# Tuning an antibody Fv against a cro/C1-type helix-turn-helix protein

The antibody covers a mixed surface on an HTH cro/C1-type domain-containing protein from Paenibacillaceae: a glutamate-rich helix, the loop after it with its exposed backbone and aromatic side chains, and parts of two neighbouring helices.

Target sequence: MDKRILTLIGTRVREKRKERGLSQEELGEKAGFHFSYIGGVERSEKNITITNLQKIADALEVEIYELLISDNGYRTRSEKDEIIYIINQRLWTMSIRDLKKVIVFLKEIIGKKD

Starting Fv: VH: QVQLQESGPGLVKPSETLSLTCTVSGFSVSDGVLHWVRQAPGKGLEWLGVIYQDGGTHYNTPFTSRLTISVDTSKNQFSLKLSSVTAADTAVYYCARSYEGAFDHWGQGTLVTVSS VL: EIVLTQSPDFQSVTPKEKVTITCRASQSVGTSLHWYQQKPDQSPKLLIKHASTLESGIPSRFSGSGSGTDFTLTINSLEAEDAATYYCQQSRKSPRTFGQGTKLEIK

Predicted starting complex, target first:
Amino acid sequence: MDKRILTLIGTRVREKRKERGLSQEELGEKAGFHFSYIGGVERSEKNITITNLQKIADALEVEIYELLISDNGYRTRSEKDEIIYIINQRLWTMSIRDLKKVIVFLKEIIGKKD
Amino acid sequence: QVQLQESGPGLVKPSETLSLTCTVSGFSVSDGVLHWVRQAPGKGLEWLGVIYQDGGTHYNTPFTSRLTISVDTSKNQFSLKLSSVTAADTAVYYCARSYEGAFDHWGQGTLVTVSS
Amino acid sequence: EIVLTQSPDFQSVTPKEKVTITCRASQSVGTSLHWYQQKPDQSPKLLIKHASTLESGIPSRFSGSGSGTDFTLTINSLEAEDAATYYCQQSRKSPRTFGQGTKLEIK
Repeated sequence: MDKRILTLIGTRVREKRKERGLSQEELGEKAGFHFSYIGGVERSEKNITITNLQKIADALEVEIYELLISDNGYRTRSEKDEIIYIINQRLWTMSIRDLKKVIVFLKEIIGKKD
Repeated sequence: QVQLQESGPGLVKPSETLSLTCTVSGFSVSDGVLHWVRQAPGKGLEWLGVIYQDGGTHYNTPFTSRLTISVDTSKNQFSLKLSSVTAADTAVYYCARSYEGAFDHWGQGTLVTVSS
Repeated sequence: EIVLTQSPDFQSVTPKEKVTITCRASQSVGTSLHWYQQKPDQSPKLLIKHASTLESGIPSRFSGSGSGTDFTLTINSLEAEDAATYYCQQSRKSPRTFGQGTKLEIK
């Protein structure tokens, strides 16, 4: 069974839970699940239903899509993917003025080949 | 619209198994966090255990070897079985639903007497 | 196990007066503390959830406060129908536990 999506979900649930200072038991109580089920979801041992994922998302006070996207889960990424991720994180902290400088750098200095 | 109602024998002999059923309406047992709580005559409330939406259970420490909570989704019921009962198990038994930890709906309670 | 200790065990109160019941937890429960009213021969009824949130249909004379280990249930103007036993309950950790109860009677 391809477990890539379950690994992403497990990682995201754990991240969001820890951001809110919740134990697995506390998240389970909010979502209506035994703590071992939460643990199994986080370890990607459960083929979780969308309905159960929605209940967990509600308990974490996030939209369900936030548990389905990767914004820092690139462990299986190529070296190129990892470098792009790091660059992108830096870009989000920049002002529009500085971003315009980055565009010029990419176009005029790096992008002048072929 | 949410209702819970306990049913079962009011008298159980010592050493036998106490068996109760809670019939639920207004929601599916598979969507509820469901508990059993009891109260001995003239005493306080004692939490017995819970069954979560995933089917996981947790029983209060004194009951871990004697208590079973289970769900029958086809009948929209959940049940309690307490084995090897003694007079100390005489109590009013409540089924209840919790939401975010608070018991927001309770059954009417049923008295179970353990006597020869 | 988290022990909840209520105070007082019993109180005889004059109508219209303010009543305060306390619940102390042996370790922090955050705001996962709930209050119930139980009249003779009836099931418990949820009054206050999450320390301070009034349950729908409960009169506004009831209020709750506190967090961590110290919690208070207040009845601002006692009515005769408030004669009952009151329990606190924590849901922070299993096993769920109740306080021993506080019985209120009308003088």

All structures and changes in binding here are computed by a model, and none is measured. Numbering is sequential along each chain, with no antibody scheme applied.

At the start, heavy-chain Y52, Q53 and D54 in CDR-H2 lie along the target loop formed by G32, F33 and H34. Heavy-chain V33 also rests on target G32, and heavy-chain D31 pairs with target K55. In CDR-L3, light-chain R92, S94 and R96 meet target E26, E25 and E29, respectively. Each variant is built on and compared with the reference, meaning the best design up to that point.

## 1. Heavy-chain D31->T

Heavy-chain D31, in CDR-H1, forms a salt bridge with target K55. Replacing it with threonine is predicted to impair binding, so the starting design remains the reference. The threonine makes no lasting contact with the target, and the likely cost is the loss of a negative charge near the lysine.

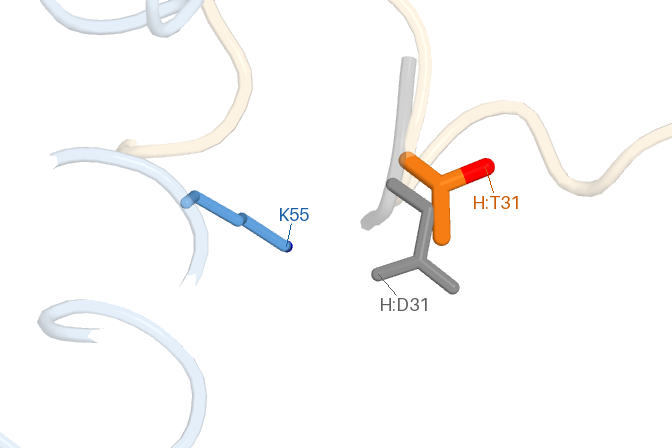
Heavy-chain D31->T beside target K55, with the old side chain in gray, the new one in orange and the target in blue. Here and below, any dashes link polar atoms that lie close in one sampled model; only those that persist from model to model count as bonds in the text.

## 2. Heavy-chain D54->E

Heavy-chain D54 lies against target F33 and Y37 and hydrogen-bonds to the backbone of target H34. The glutamate variant is inferior by the score and is dropped.

Glutamate keeps those contacts, and light-chain S94 gains a hydrogen bond to target E25. However, heavy-chain Q53 loses its side-chain hydrogen bonds to the backbone of target A31 and G32. Fitting in the extra methylene probably disturbs the neighbouring residue.

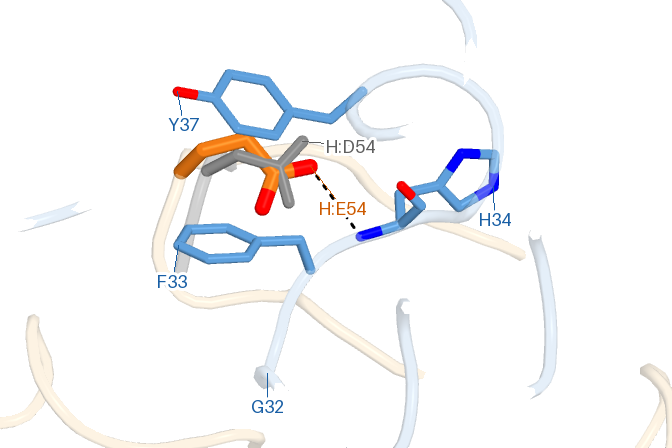
Heavy-chain D54->E with target G32, F33, H34 and Y37.

## 3. Heavy-chain Y52->F

Heavy-chain Y52 hydrogen-bonds to target E29 while its ring touches target E29, G32, F33 and H34. The change to phenylalanine is expected to reduce affinity and is not kept. The variant cannot be placed reliably on the target, but since only the hydroxyl is removed, its bond to E29 is the likely missing piece.

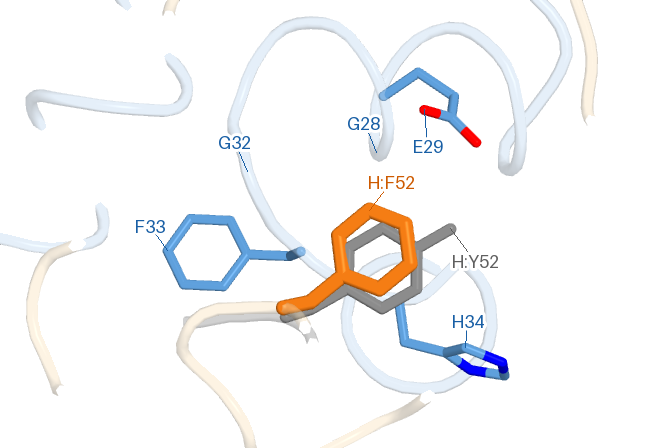
Heavy-chain Y52->F with target G28, E29, G32, F33 and H34.

## 4. Heavy-chain V33->I and Y52->L

Both heavy-chain residues contact target G32, with V33 approaching from CDR-H1 and Y52 also reaching target E29, F33 and H34. The double variant is predicted to bind much worse, and the reference stands.

Its binding geometry is uncertain. Leucine lacks both the flat ring and the hydroxyl of tyrosine, and isoleucine may crowd the target loop, but this variant cannot separate the two effects.

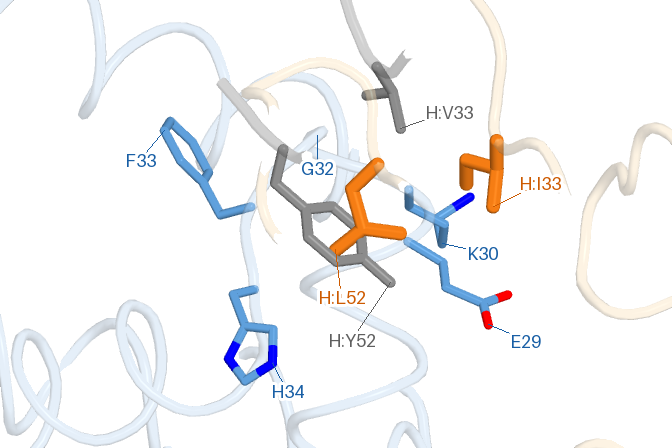
Heavy-chain V33->I and Y52->L with target E29, K30, G32, F33 and H34.

## 5. Light-chain R92->K

Light-chain R92 lies against target E26 and forms a salt bridge with it. Lysine here is predicted to improve binding, and this variant becomes the reference. The salt bridge survives with a smaller cationic group. No new contact appears, so the contacts do not explain the gain.

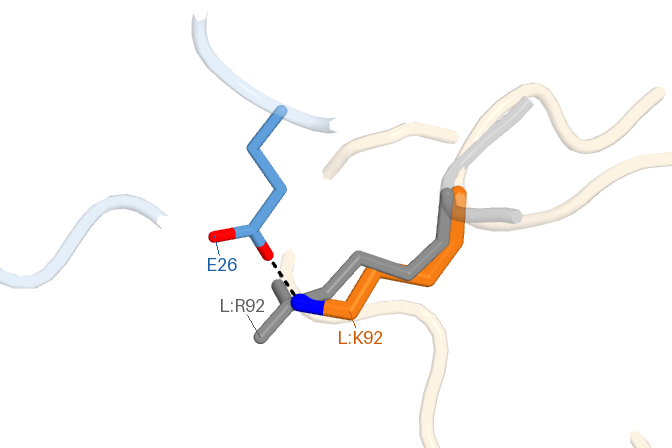
Light-chain R92->K beside target E26.

## 6. Heavy-chain D54->G

In the reference, heavy-chain D54 touches target F33, H34 and Y37 and bonds to the H34 backbone. Glycine is far inferior by the score and is discarded. No dependable pose emerges. Deleting the side chain presumably removes both the packing and the hydrogen-bond acceptor, and it may also loosen CDR-H2.

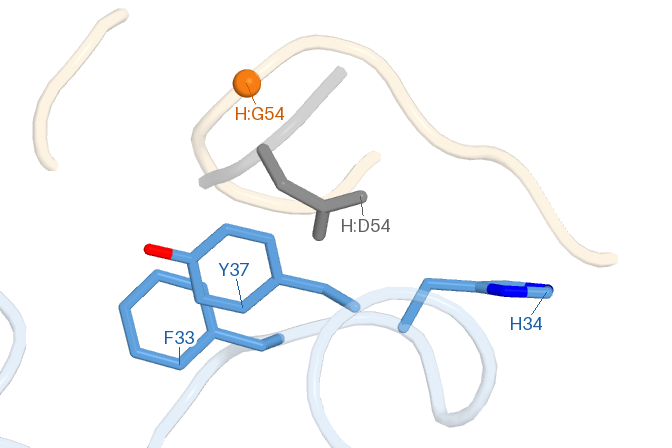
Heavy-chain D54->G with target F33, H34 and Y37.

## 7. Heavy-chain G56->V

Heavy-chain G56, further along CDR-H2, only grazes target H34. Valine is expected to reduce affinity sharply, so glycine stays.

The modelled complex is too uncertain to show why. Glycine can adopt backbone angles that a beta-branched residue tolerates poorly, so valine may distort the turn, or it may simply lack room.

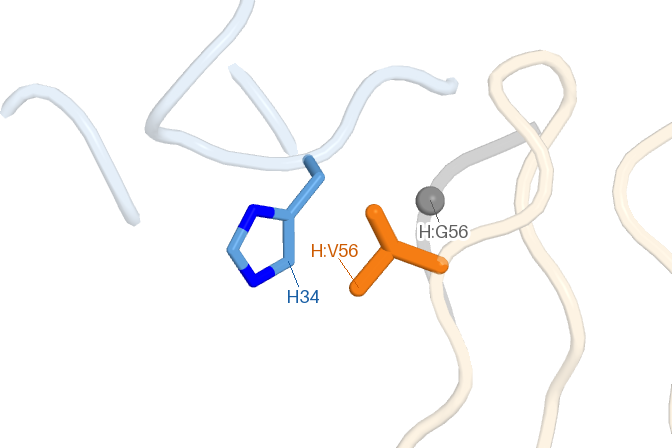
Heavy-chain G56->V near target H34.

## 8. Light-chain S94->T

Light-chain S94 makes only marginal contact with target E25 in the reference. With threonine, predicted binding is essentially unchanged, and serine is retained. Threonine hydrogen-bonds to E25 through both its backbone and its side chain. Such bonds may bring little net benefit because they replace bonds to water.

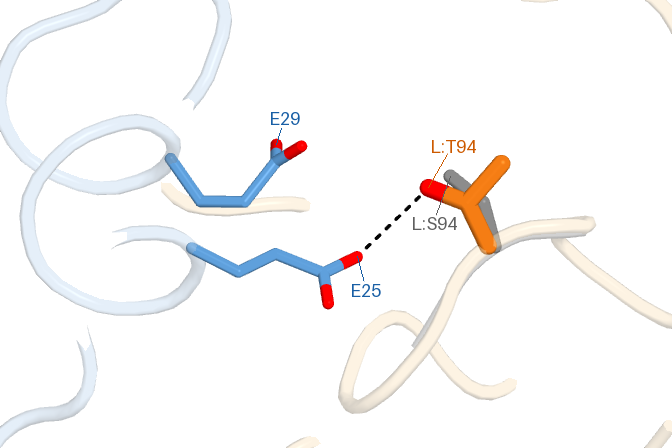
Light-chain S94->T with target E25 and E29.

## 9. Heavy-chain Y52->L and G101->K

Heavy-chain Y52 bonds to target E29 and covers target G32, F33 and H34, while heavy-chain G101 in CDR-H3 just brushes E29. Together the substitutions are predicted to impair binding severely, and neither is carried forward.

There is no trustworthy pose to inspect. A lysine could in principle pair with E29, but nothing here shows whether it helps or adds to the cost of losing the tyrosine.

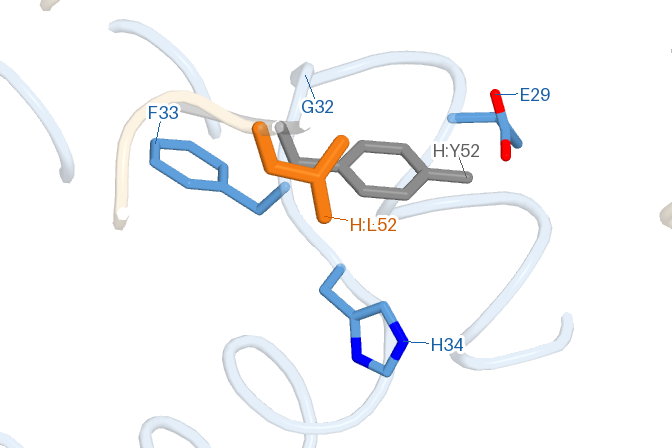
Heavy-chain Y52->L, with the variant laid onto the earlier design's pose, beside target E29, G32, F33 and H34.

## 10. Heavy-chain V33->I and light-chain K93->R

Heavy-chain V33 rests on target G32, and light-chain K93 in CDR-L3 is at the edge of contact with target E25. This pair is predicted to bind far worse and is set aside.

Its placement on the target is unresolved. Both variants containing V33->I fare badly, which would fit a tight space against G32. That substitution is never tested alone, though, so the arginine may contribute.

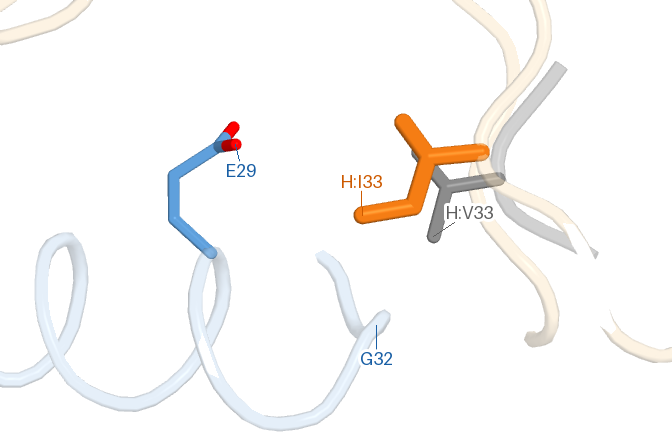
Heavy-chain V33->I with target E29 and G32.

## 11. Heavy-chain E100->L

Heavy-chain E100, in CDR-H3, leans on target K30 without forming a salt bridge. Leucine is expected to enhance affinity, and the variant takes over as the reference, with light-chain K92 still in place.

The leucine keeps the K30 contact and also reaches target D58 and A59. Light-chain S94 gains a hydrogen bond to target E29 and light-chain R96 gains one to its backbone, while heavy-chain Q53 loses its packing against target G32. A plausible reading is that this site suits a nonpolar group, which can cover the alanine and the lysine's hydrocarbon stem without bringing a negative charge near D58.

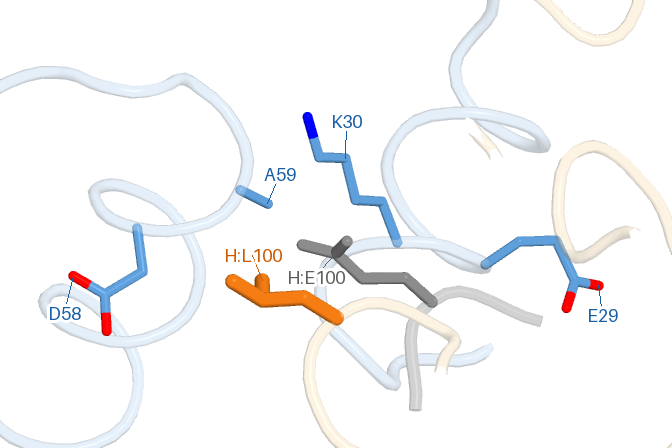
Heavy-chain E100->L with target E29, K30, D58 and A59.

## 12. Light-chain S94->K

Light-chain S94 now hydrogen-bonds to target E29. By the score, the lysine variant is inferior, and the reference is unchanged.

Lysine forms salt bridges with target E25 and E29 and lies against E29, but light-chain R96 loses its bond to the E29 backbone. The new ion pairs probably fail to repay that loss and the cost of confining a long, charged side chain in an already cationic loop.

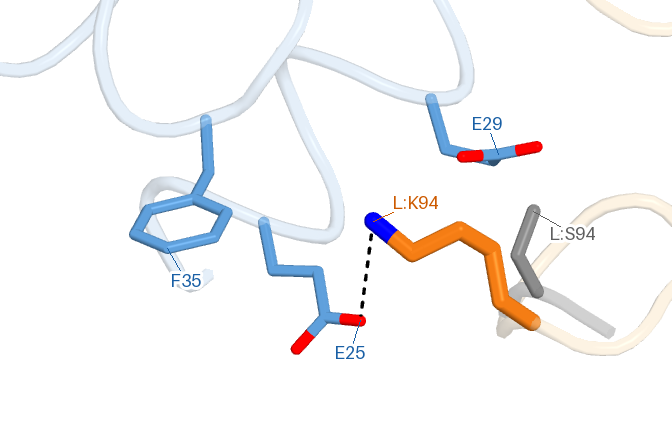
Light-chain S94->K with target E25, E29 and F35.

## 13. Heavy-chain Y52->L

Heavy-chain Y52 still bonds to target E29 and spans target G32, F33 and H34, and this time leucine is the only substitution. A large drop in affinity is expected, so tyrosine is kept.

Although the pose is unreliable, this shows that Y52->L can do severe damage by itself. Phenylalanine has a milder cost in variant 3, on an earlier background, which suggests that the ring and the hydroxyl each contribute.

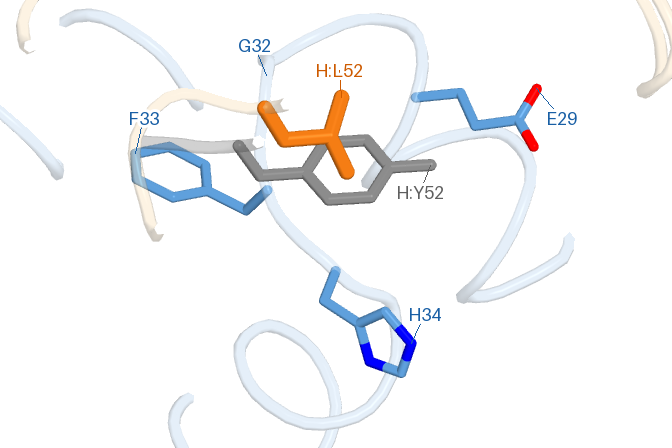
Heavy-chain Y52->L with target E29, G32, F33 and H34.

## 14. Heavy-chain Q53->L and light-chain T31->K

The side chain of heavy-chain Q53 hydrogen-bonds to target K55 and to the backbone of target A31 and G32. The residue also contacts target F33 and K55 and shares a backbone-to-backbone bond with G32. Light-chain T31, in CDR-L1, has no persistent target contact. The combination is superior by the score, and both substitutions enter the reference.

Leucine preserves the backbone-to-backbone bond and sits against G32, F33 and K55. The glutamine's side-chain bonds disappear, as does the salt bridge from heavy-chain D31 to K55. Nonpolar packing may be the better bargain because no amide has to shed its water. Light-chain K31 makes no stable contact, but it could attract the acidic patch from a distance, so the credit cannot be assigned to either substitution.

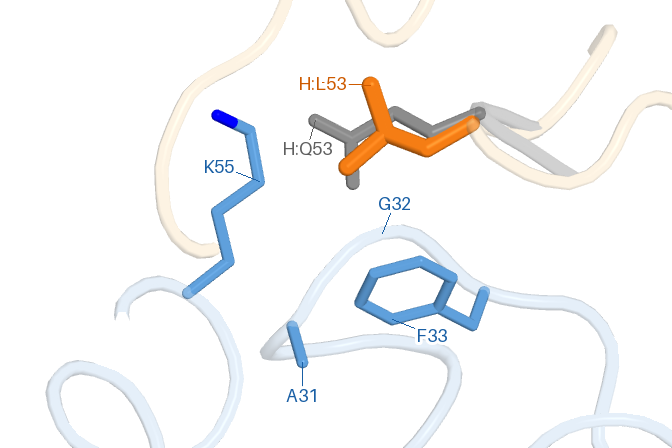
Heavy-chain Q53->L with target A31, G32, F33 and K55.

## 15. Heavy-chain D54->F

Heavy-chain D54 sits among target F33, H34 and Y37, bonded to the H34 backbone. Phenylalanine is predicted to impair binding greatly and is not adopted.

Its contacts cannot be read with confidence. Despite the aromatic neighbours, a phenyl ring is probably too bulky, and it cannot replace the hydrogen bond. Together with the glutamate and glycine results, this points to a need for a short acceptor.

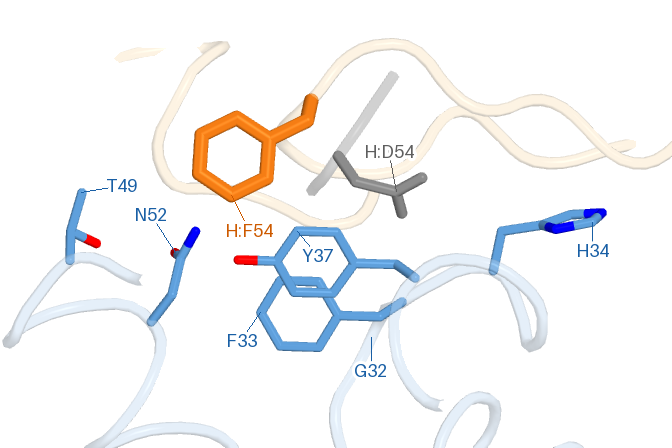
Heavy-chain D54->F, with the variant laid onto the earlier design's pose, among target G32, F33, H34, Y37, T49 and N52.

## 16. Heavy-chain L53->W

Heavy-chain L53 fits against target G32, F33 and K55, with its backbone bonded to that of G32. The tryptophan variant is predicted to bind much worse, so leucine remains. No clear binding geometry is found. The large indole may push CDR-H2 away from a site that accommodates glutamine or leucine.

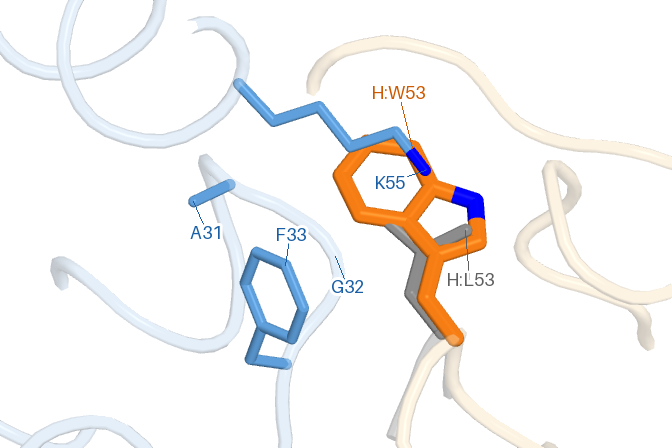
Heavy-chain L53->W with target A31, G32, F33 and K55.

## 17. Light-chain K92->R

Light-chain K92 touches target E26 and forms a salt bridge with it, and this substitution restores the starting residue. The two versions are about level by the score, and the reference keeps lysine.

Arginine makes the same contacts, and light-chain K93 now also touches E26. The advantage of lysine in variant 5 therefore seems to depend on the surrounding sequence, since either cation serves here.

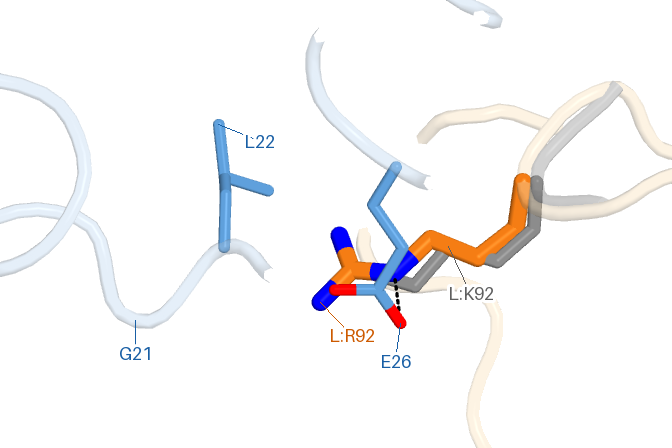
Light-chain K92->R with target G21, L22 and E26.

## 18. Heavy-chain D31->K

Heavy-chain D31 now only skims target K55. Reversing its charge is expected to reduce affinity substantially, and the variant is rejected.

The lysine has similarly faint contact with K55, and light-chain K93 gains a contact with target E26, so direct contacts do not account for the loss. Longer-range electrostatics may: threonine in variant 1 removes an attraction to K55, and lysine would turn it into a repulsion.

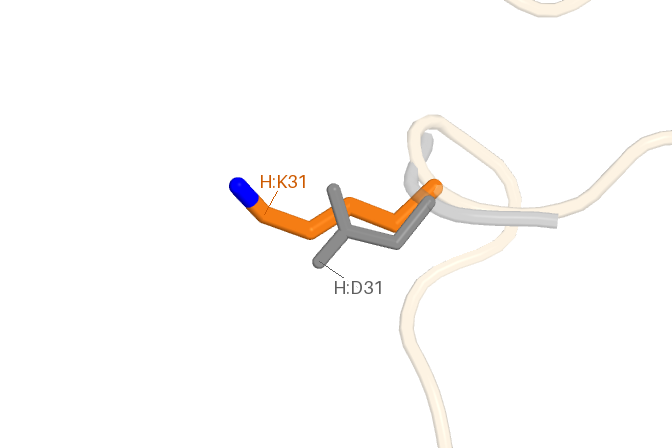
Heavy-chain D31->K, with no target residue close enough to be drawn.

## The final design and what this target wants

The best design overall is variant 14, which carries heavy-chain Q53->L and E100->L with light-chain T31->K and R92->K. It is predicted to bind far better than the starting Fv, and its interface is modelled with confidence.

Final Fv: VH: QVQLQESGPGLVKPSETLSLTCTVSGFSVSDGVLHWVRQAPGKGLEWLGVIYLDGGTHYNTPFTSRLTISVDTSKNQFSLKLSSVTAADTAVYYCARSYLGAFDHWGQGTLVTVSS VL: EIVLTQSPDFQSVTPKEKVTITCRASQSVGKSLHWYQQKPDQSPKLLIKHASTLESGIPSRFSGSGSGTDFTLTINSLEAEDAATYYCQQSKKSPRTFGQGTKLEIK

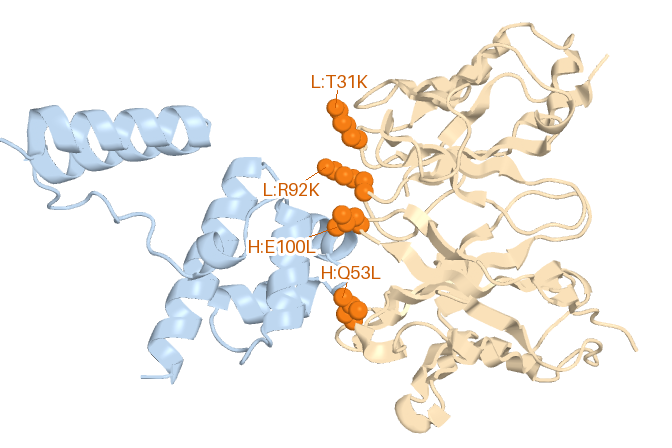
The whole final complex, with the target in pale blue, the binder in pale orange and the side chains that differ from the start as orange spheres.

The predictions favor a closely fitted CDR-H2 on the target loop from G32 to H34. At heavy-chain 52, that means tyrosine, with its ring on the loop and its hydroxyl on target E29. Heavy-chain 53 suits a medium-sized side chain such as leucine, with its backbone bonded to target G32. Heavy-chain 54 does best with aspartate, which reaches the backbone of target H34. Nearby, the safest choices are heavy-chain V33 and G56, along with an acidic heavy-chain 31 near target K55.

In CDR-H3, the predictions favor a nonpolar leucine at heavy-chain 100 against target K30, D58 and A59, next to a hydrogen bond from heavy-chain Y99 to D58. On the acidic helix, they favor lysine or arginine at light-chain 92 for target E26 and a small hydroxyl side chain at light-chain 94. Light-chain R96, which is never varied, pairs with target E29.

The changes to avoid, by these predictions, are removing the ring or hydroxyl at heavy-chain 52, placing large aromatics at heavy-chain 53 or 54, lengthening or deleting the side chain at heavy-chain 54, and putting valine at heavy-chain 56. Lysine is disfavored at heavy-chain 31, and also at light-chain 94, even though it forms extra salt bridges there.